# Changing a minibinder against a bacterial DUF262 domain-containing protein

The target was a bacterial DUF262 domain-containing protein.

Target sequence: MATLQQELIVRGEQVERVFINYQDKKYVVNRQYQRKLIWTIEEKQNFIDSIIKGFPIPIILLAEPLGRKDGTLEIIDGMQRMNAIMSFISNDFSFNGFYFDLNTFATTKDLLDRGVIDQKMPLLDRSQCLAIASYPVPLSIYEAAERDSVEEVFRRSVQAN

Starting binder sequence: MTKEEKLREVLRKELRREGYFDKYIELIMNNPELSEILLQNYLNYYRAFGYDDDEIIELVKKR

This is the structural model for those sequences.
Amino acid sequence: MATLQQELIVRGEQVERVFINYQDKKYVVNRQYQRKLIWTIEEKQNFIDSIIKGFPIPIILLAEPLGRKDGTLEIIDGMQRMNAIMSFISNDFSFNGFYFDLNTFATTKDLLDRGVIDQKMPLLDRSQCLAIASYPVPLSIYEAAERDSVEEVFRRSVQAN
Amino acid sequence: MTKEEKLREVLRKELRREGYFDKYIELIMNNPELSEILLQNYLNYYRAFGYDDDEIIELVKKR
């Protein structure tokens, strides 16, 4: 059996819940280690297609940031996947010429009503929007007893440059 | 290349696709615990579609 230091907690979180957490800044990325966004629009669209069809996706790996207990989670692997989902919901790009319907869940409707994001047209079919909203995103939280093994390795490498 | 080396190349390619800078990819690959967790995550993903190791290697190579 794996020790508590090696054990992963795996959960399927619906995209709607993931979007709420994303808007609340619960997921953070350390830009020292990763480029911002490198996927093309086509790569994002292919990924959205997988979500709509209900295909599995690789687990998005998260970890508690070193020295913080505020409930935020650092994305260790899956930043591009997360961005593809979040940016499609936010109307940043279309799929087959159609945009996510911001009326699909309360959080996106609230953002639309407050003018934070704008609805672009034409709208993706309701059934496809619901398929996206209810998709269970596989998340795993890496909880190591010595969390500095990941962040400390990166920190020492940056300093040695 | 051995099959084990080819499978580790799968992980390198996936990390590049995730936007890691190359030097940090090598730091990950040299961390036995983290690299194994990440490699198995990607292998299990492909295996869920019925791919074997040789098919995974070729699929990722073409991408």

All structures and binding effects described here were predicted by computation, not measured.

Candidate 1 made the binder changes p.Arg17His, p.Leu27Met and p.Ser35Arg. Arg17 had packed against and backbone-bonded to target Trp39, Leu27 had touched target Val153, Phe154 and Ser157, and Ser35 had no steady partner. In summary, the prediction was an improvement, and this became the incumbent. His17 kept the Trp39 contacts and hydrogen-bonded to target Glu43, a plausible source of the gain, while Met27 and Arg35 made no lasting contact.

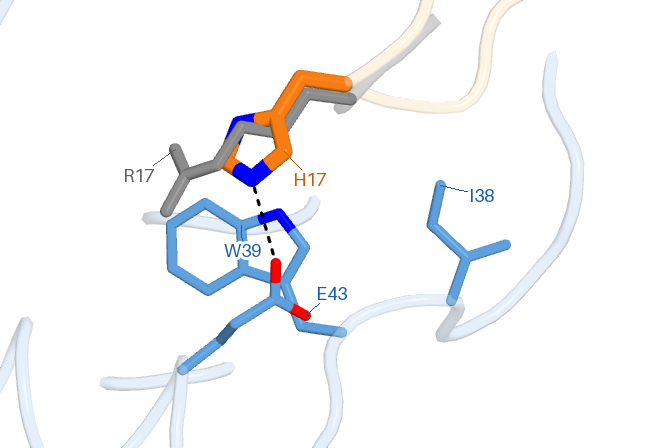
The p.Arg17His change beside target Ile38, Trp39 and Glu43, with the old side chain gray, the new one orange and target residues blue. These views use one predicted model apiece and draw its polar contacts as dashes; only those that persist from model to model count as bonds in the text.

Candidate 2 carried p.Leu34Ile and p.Leu38Pro. Leu34 had rested on target Ile76 and Val150, and Leu38 on target Leu61 and Asp77. Predicted binding worsened greatly. Ile34 touched target Val153 instead, Pro38 kept only Leu61, and binder Glu33 lost target Tyr142. Proline lacks the backbone NH a helix needs, so it may have distorted the third helix.

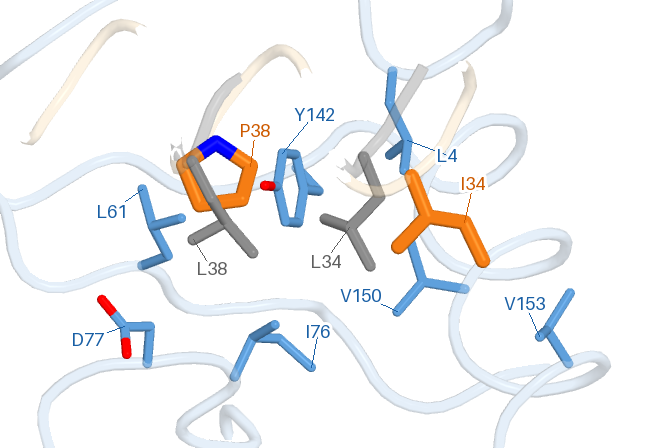
The p.Leu34Ile and p.Leu38Pro changes near target Leu61, Ile76, Asp77, Val150 and Val153.

Candidate 3 combined p.Tyr24Met, p.Leu34Ala and p.Tyr45Met. Tyr24 had touched target Tyr33, Leu34 target Ile76 and Val150, and Tyr45 target Pro56, Ile57 and Pro58. The set was expected to weaken binding. Met24 added target Phe154 and Ser157, but Ala34 reached only target Val153 and Met45 lost Pro56. Reduced nonpolar packing along the third helix may have outweighed the additions.

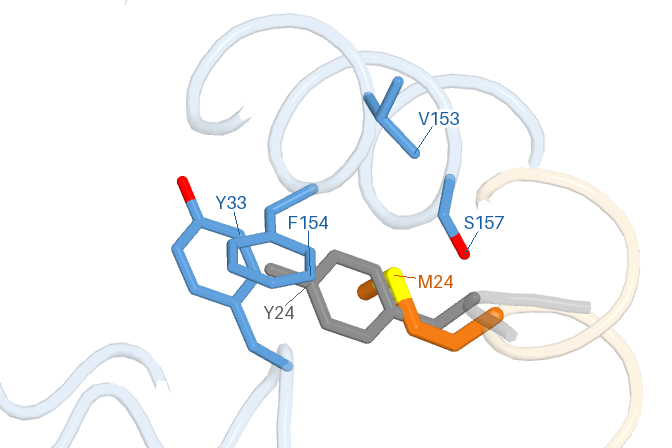
The p.Tyr24Met change among target Tyr33, Phe154 and Ser157.

Candidate 4 introduced p.Thr2Asp, p.Met27Tyr and p.Glu33Gly. Of the old residues, only Glu33 had a steady partner, packing against and hydrogen-bonding to target Tyr142. Carrying these changes, the design was probably a weaker binder than the incumbent, by prediction. Tyr27 reached target Val153 and Ser157, while Asp2 and Gly33 held nothing. Glycine removed the link to Tyr142 and may also have loosened the helix.

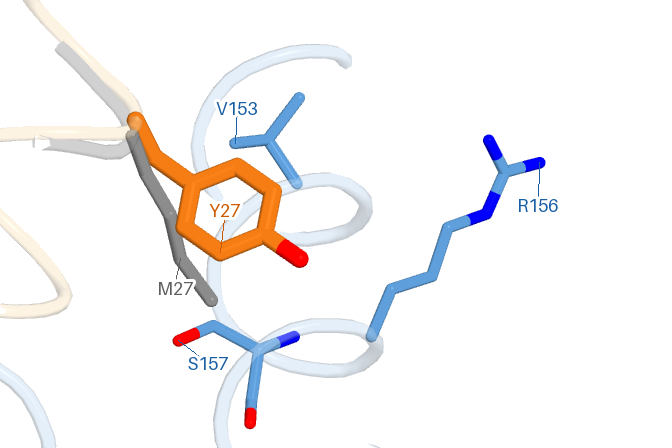
The p.Met27Tyr change beside target Val153, Arg156 and Ser157.

Candidate 5 made p.Lys23Glu and p.Pro32Ala, at positions without steady target contact. The computed verdict was an improvement, giving a new incumbent. Neither new residue engaged the target, but binder Leu15 now packed on target Asp77, and binder Tyr20 and Tyr24 hydrogen-bonded to the backbone of target Gly78 and Ile76, respectively. The benefit was presumably indirect, perhaps through how the helices settled.

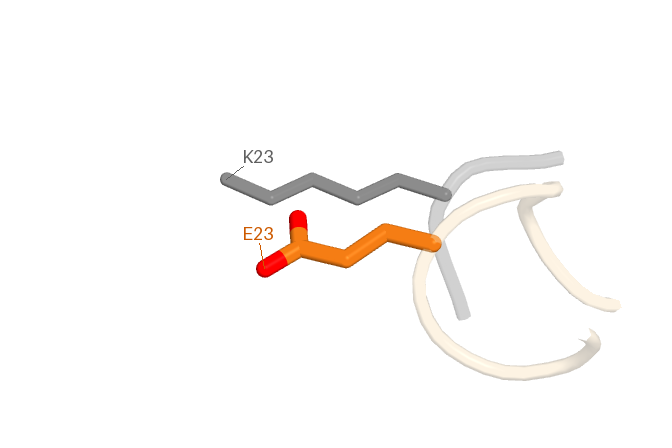
The p.Lys23Glu change, with no target residue near enough to draw.

Candidate 6 carried p.Glu33Tyr and p.Asn41Trp. Glu33 had bonded to target Tyr142, and Asn41 had rested on target Ile59. Modelled binding fell sharply. The tyrosine packed on target Leu4 and Tyr142 without the hydrogen bond, and Trp41 spread across target Leu8, Val10, Ile59, Leu61 and Ser140. Binder Ile37 lost target Leu61 and Tyr142, suggesting that the large rings crowded out existing packing.

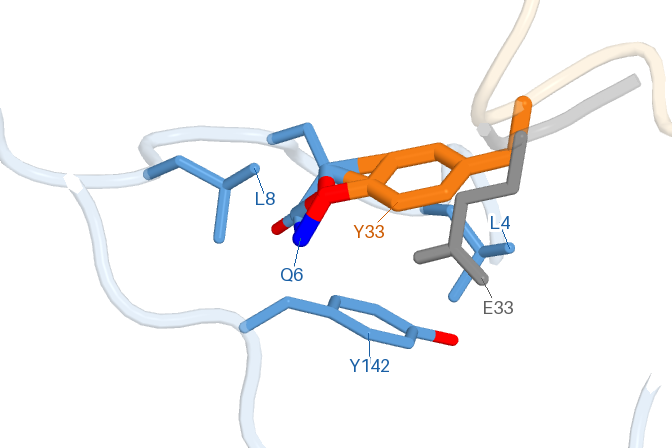
The p.Glu33Tyr change near target Leu4, Leu8 and Tyr142.

Candidate 7 paired p.Tyr24Trp with p.Asn31Glu. Tyr24 had touched target Tyr33 and Phe154 and bonded to the target Ile76 backbone, while Asn31 had touched target Ser157. The pair was expected to weaken binding. Trp24 kept the aromatic packing and added Ser157, and Glu31 met target Val153. The Ile76 bond vanished, as did binder Tyr20's bond to target Gly78, so the tyrosine hydroxyl may have mattered more than ring size.

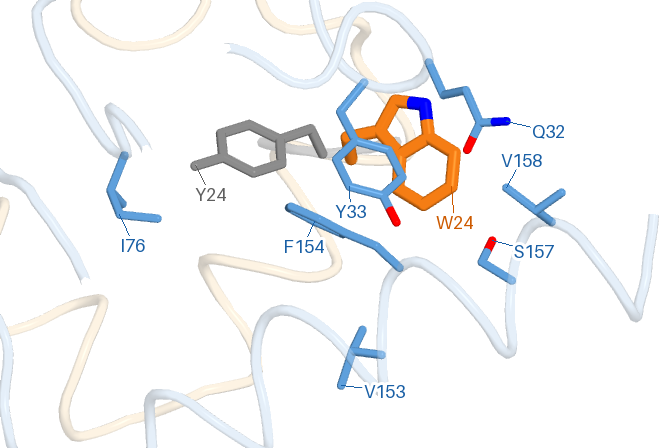
The p.Tyr24Trp change among target Tyr33, Ile76, Phe154 and Ser157.

Candidate 8 introduced p.His17Met and p.Glu33Trp. His17 had engaged target Trp39 and Glu43, and Glu33 target Tyr142. With these changes, the design was predicted to be a far weaker binder than the incumbent. Met17 only grazed target Ile38 and Trp39, while Trp33 lay against target Leu4, Tyr142 and Val150. Both positions lost their hydrogen bonds, which greasy contact apparently could not replace.

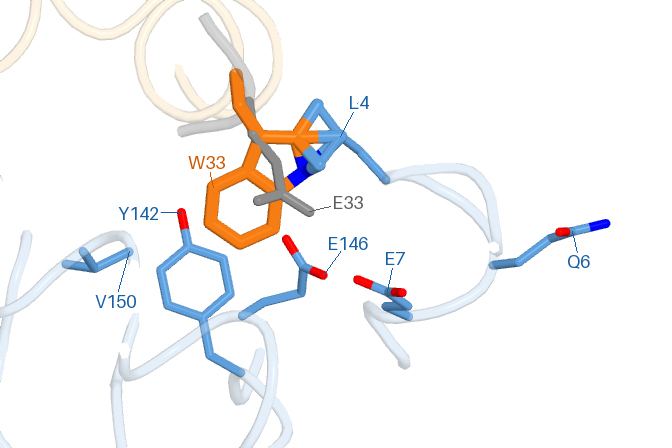
The p.Glu33Trp change near target Leu4, Tyr142 and Val150.

Candidate 9 made p.Gly19Leu and p.Asn30Ile. Gly19 had formed a backbone-to-backbone hydrogen bond with target Arg35, and Asn30 had brushed target Ser157. The prediction amounted to a large setback. The binder shifted on the target, Ile30 met target Tyr142, Leu19 had no steady partner, and binder His17 lost target Glu43. Glycine permits backbone angles that leucine resists, and this loop may have needed them.

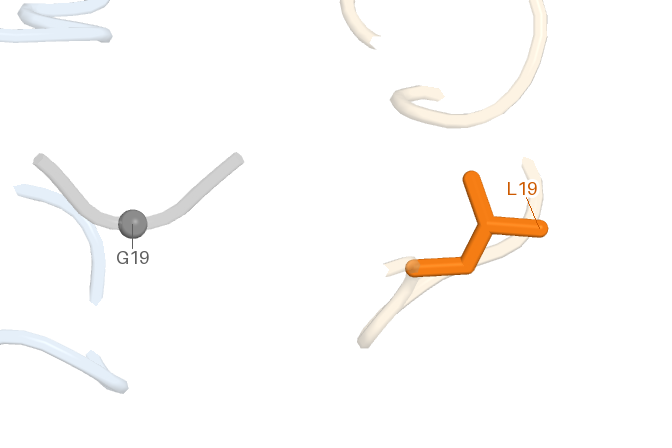
The p.Gly19Leu change, with the old binder superimposed on the new pose and no target residue near enough to draw.

Candidate 10 combined p.His17Lys, p.Met27Tyr and p.Glu33Gly. His17 had held target Trp39 and Glu43, Met27 now lay on target Phe154, and Glu33 had held target Tyr142. Computed binding worsened greatly. Lys17 kept Trp39 but not Glu43, despite the complementary charge, and Gly33 lost Tyr142. Tyr27 covered target Val150, Val153 and Phe154, seemingly too little to offset those polar losses.

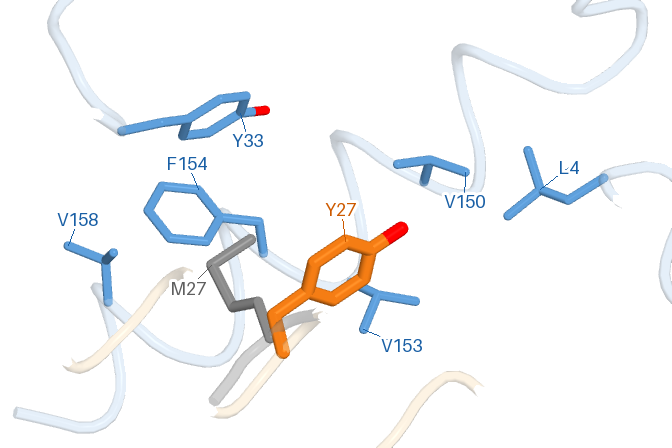
The p.Met27Tyr change among target Val150, Val153 and Phe154.

Candidate 11 carried p.His17Arg, p.Met27Leu and p.Arg47Lys. His17 had engaged target Trp39 and Glu43, Met27 target Phe154, and Arg47 nothing steadily. These changes were expected to weaken binding. Leu27 kept Phe154 and Lys47 stayed unengaged, but Arg17 merely skimmed target Ile38 and Trp39. Position 17 was therefore the likeliest cause.

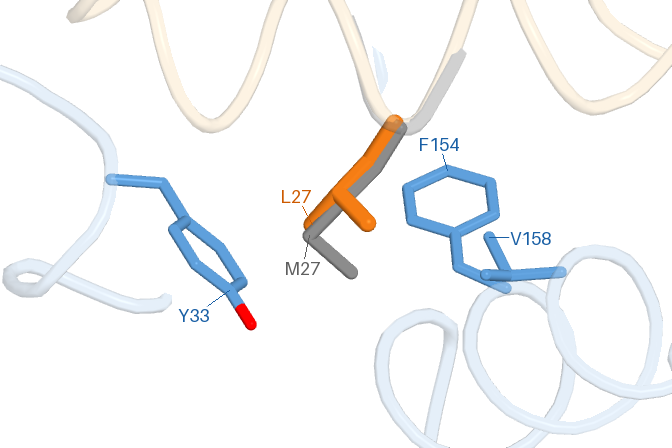
The p.Met27Leu change beside target Tyr33, Phe154 and Val158.

Candidate 12 paired p.Leu15Asn with p.Tyr20Gln. Leu15 had packed on target Asp77, while Tyr20 had touched target Gln34 and Asp77 and bonded to the backbone of target Ile76 and Gly78. Carrying both, the design was modelled as a weaker binder than the incumbent. Asn15 hardly reached Asp77, and Gln20 retained only Gln34 and Ile76. The amides probably filled the space around Asp77 less well.

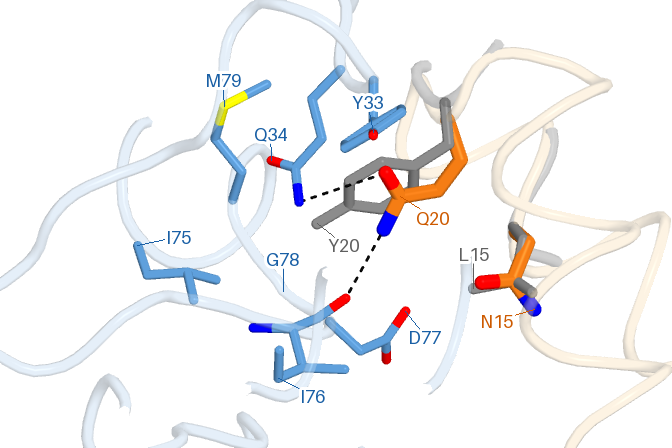
The p.Tyr20Gln and p.Leu15Asn changes near target Gln34, Ile76, Asp77 and Gly78.

Candidate 13 restored starting residues through p.His17Arg, p.Met27Leu and p.Ala32Pro. His17 had held target Trp39 and Glu43, Met27 had touched target Phe154, and Ala32 had no steady partner. In summary, a setback was predicted. Arg17 held Trp39 without Glu43, Leu27 packed on target Val153 and Phe154, and Pro32 stayed unengaged. Binder Glu33 also stopped packing on target Tyr142, so either that or the missing Glu43 bond could have contributed.

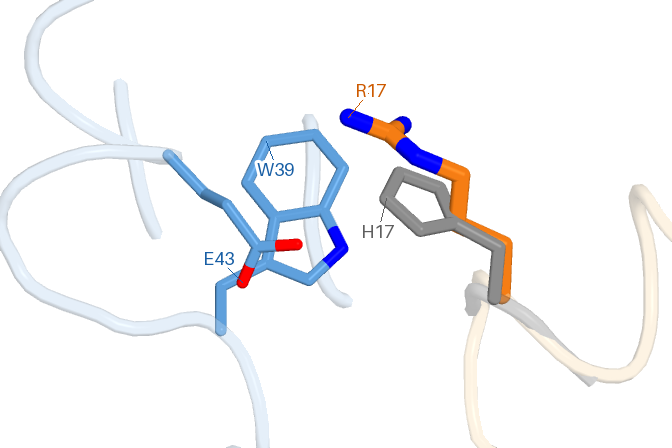
The p.His17Arg change beside target Trp39 and Glu43.

Candidate 14 made p.Phe21Ser and p.Asn31His. Phe21 had lain along target Gln32, Tyr33, Gln34 and Arg35, with a backbone bond to Tyr33, and Asn31 had touched target Ser157. Predicted binding improved, and this became the incumbent. Ser21 kept only the backbone bond, and His31 grazed target Tyr142. The contacts did not explain the gain, though the phenyl ring appeared dispensable.

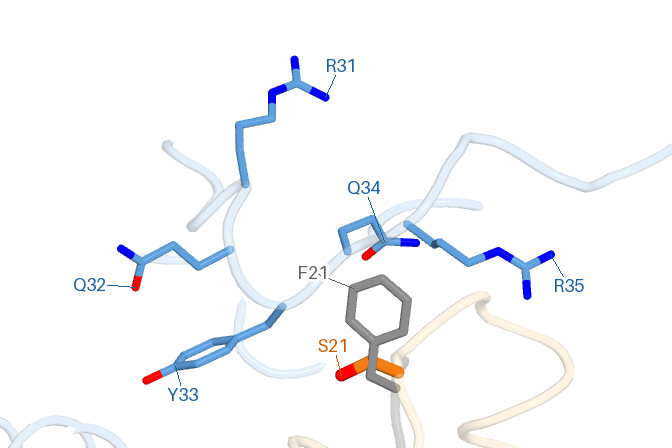
The p.Phe21Ser change alongside target Gln32, Tyr33, Gln34 and Arg35.

Candidate 15 carried p.Met27Leu and p.Tyr45Phe. Met27 now only brushed target Val150 and Phe154, and Tyr45 had covered target Pro56, Ile57 and Pro58. The pair was expected to leave binding about as it was, and the incumbent stayed. Leu27 packed on target Tyr33 and Phe154, and Phe45 preserved the tyrosine's contacts. Aromatic rings stack well on prolines, so the hydroxyl was probably unnecessary.

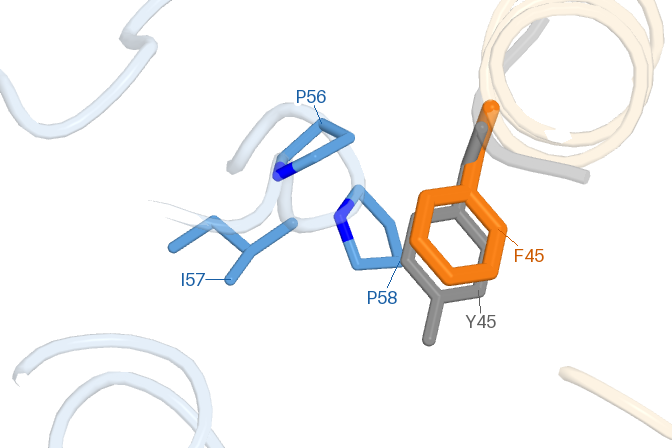
The p.Tyr45Phe change against target Pro56, Ile57 and Pro58.

Candidate 16 combined p.Ile28Met, p.Glu33Arg and p.Leu38Glu. Ile28 had grazed target Ile76, Glu33 had held target Tyr142, and Leu38 had touched target Leu61 and Asp77. So changed, the design was predicted to bind much like the incumbent, which remained. Met28 had no steady partner, and Arg33 traded Tyr142 for target Leu4 and a salt bridge to target Asp148. Glu38 kept the leucine's contacts but brought negative charge near Asp77, so gains and losses may have cancelled.

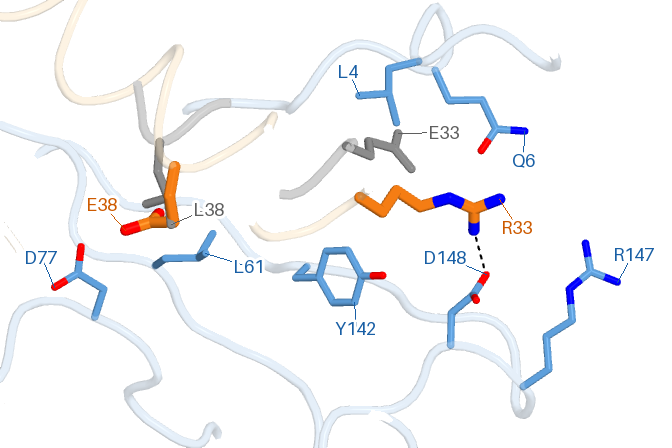
The p.Glu33Arg and p.Leu38Glu changes near target Leu4, Leu61, Asp77, Tyr142 and Asp148.

Candidate 17 introduced p.Leu34Gln and p.Ile37Phe. Both old residues had packed on target Tyr142, and Ile37 also on target Leu8 and Leu61. The computed verdict was a large setback. The glutamine made no steady contact, Phe37 kept only Leu8 and Leu61, and binder Glu33 lost its bond to Tyr142. That ring probably needed snug aliphatic neighbours, which neither replacement supplied.

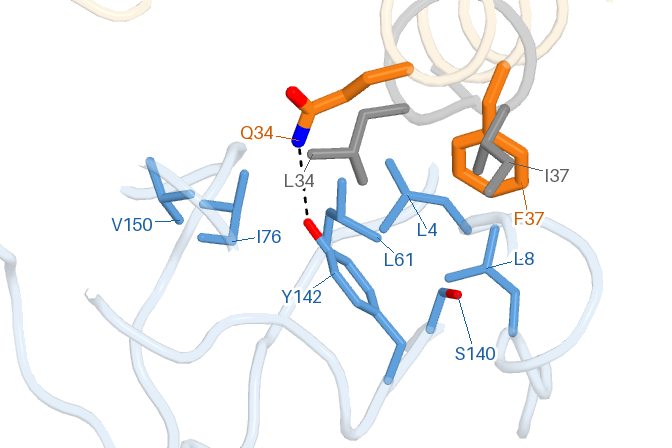
The p.Ile37Phe and p.Leu34Gln changes near target Leu8, Leu61 and Tyr142.

Candidate 18 paired p.Tyr24Phe with p.Asn41Leu. Tyr24 had packed on target Tyr33 and bonded to the target Ile76 backbone, and Asn41 had touched target Ile59. Modelled binding worsened. Phe24 touched target Tyr33, Gln34 and Phe154, and Leu41 added target Leu61, but the binder shifted and its Glu18 changed partners. As with tryptophan, losing the hydroxyl at position 24 may have removed a locating bond.

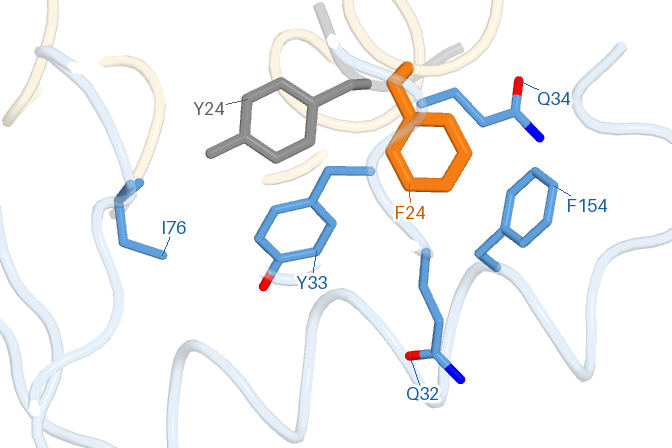
The p.Tyr24Phe change among target Tyr33, Gln34, Ile76 and Phe154.

Candidate 19 made p.Ser21Asp, p.Glu33Gly and p.Ala48Ser. Ser21 had backbone-bonded to target Tyr33, Glu33 had held target Tyr142, and Ala48 had packed on target Pro56. The set was expected to weaken binding. Asp21 swapped its backbone bond for a salt bridge to target Arg35, Gly33 held nothing, and Ser48 scarcely reached Pro56. The bridge apparently could not repay those losses.

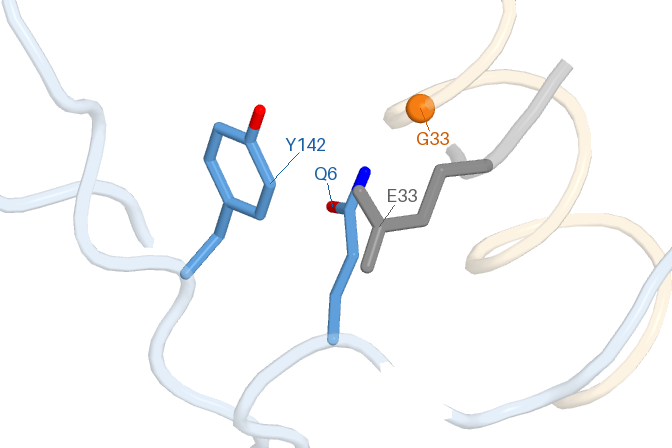
The p.Glu33Gly change near target Gln6 and Tyr142.

The best design was candidate 14, predicted to bind far better than the start, with a confidently modelled interface. It carried p.Arg17His, p.Phe21Ser, p.Lys23Glu, p.Leu27Met, p.Asn31His, p.Pro32Ala and p.Ser35Arg, none of which was tested alone.

Final binder sequence: MTKEEKLREVLRKELRHEGYSDEYIEMIMNHAELREILLQNYLNYYRAFGYDDDEIIELVKKR

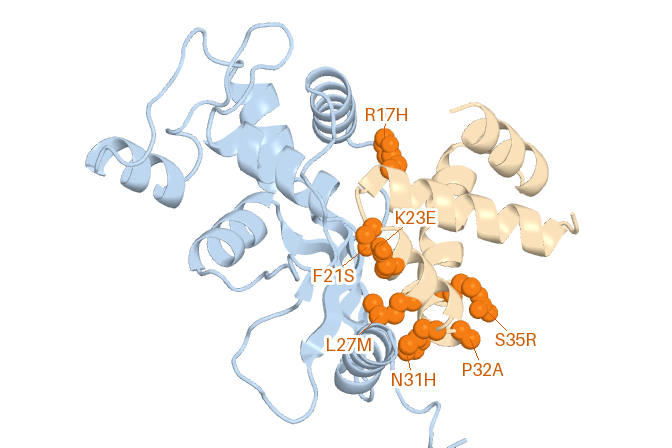
The whole final complex, with the target pale blue, the binder pale orange and side chains differing from the start as orange spheres.

Around the binder's first loop, the predictions favored hydrogen bonding over added bulk. They preferred histidine at 17 against target Trp39, although its Glu43 bond was absent from the final model. They also favored glycine at 19, and tyrosines at 20 and 24 reaching the target Ile76 backbone, with Leu15 on target Asp77. A small serine sufficed at 21. Binder Glu18, bonded to the backbone of target Gly78 to Gln80, and Tyr42, bonded to target Asp77, both engaged target Arg81 and looked central, but neither was varied.

Along the third helix, the predictions favored leucine at 34 and isoleucine at 37 against target Tyr142, with a long charged residue at 33. Leucine at 38 and asparagine at 41 sat on target Leu61 and Ile59, respectively, and an aromatic ring at 45 suited target Pro56 to Pro58. Designs fared worse with glycine or aromatics at 33, proline at 38, or large hydrophobic residues at 19 or 41. Since changes always came in groups, each of these preferences remained an inference.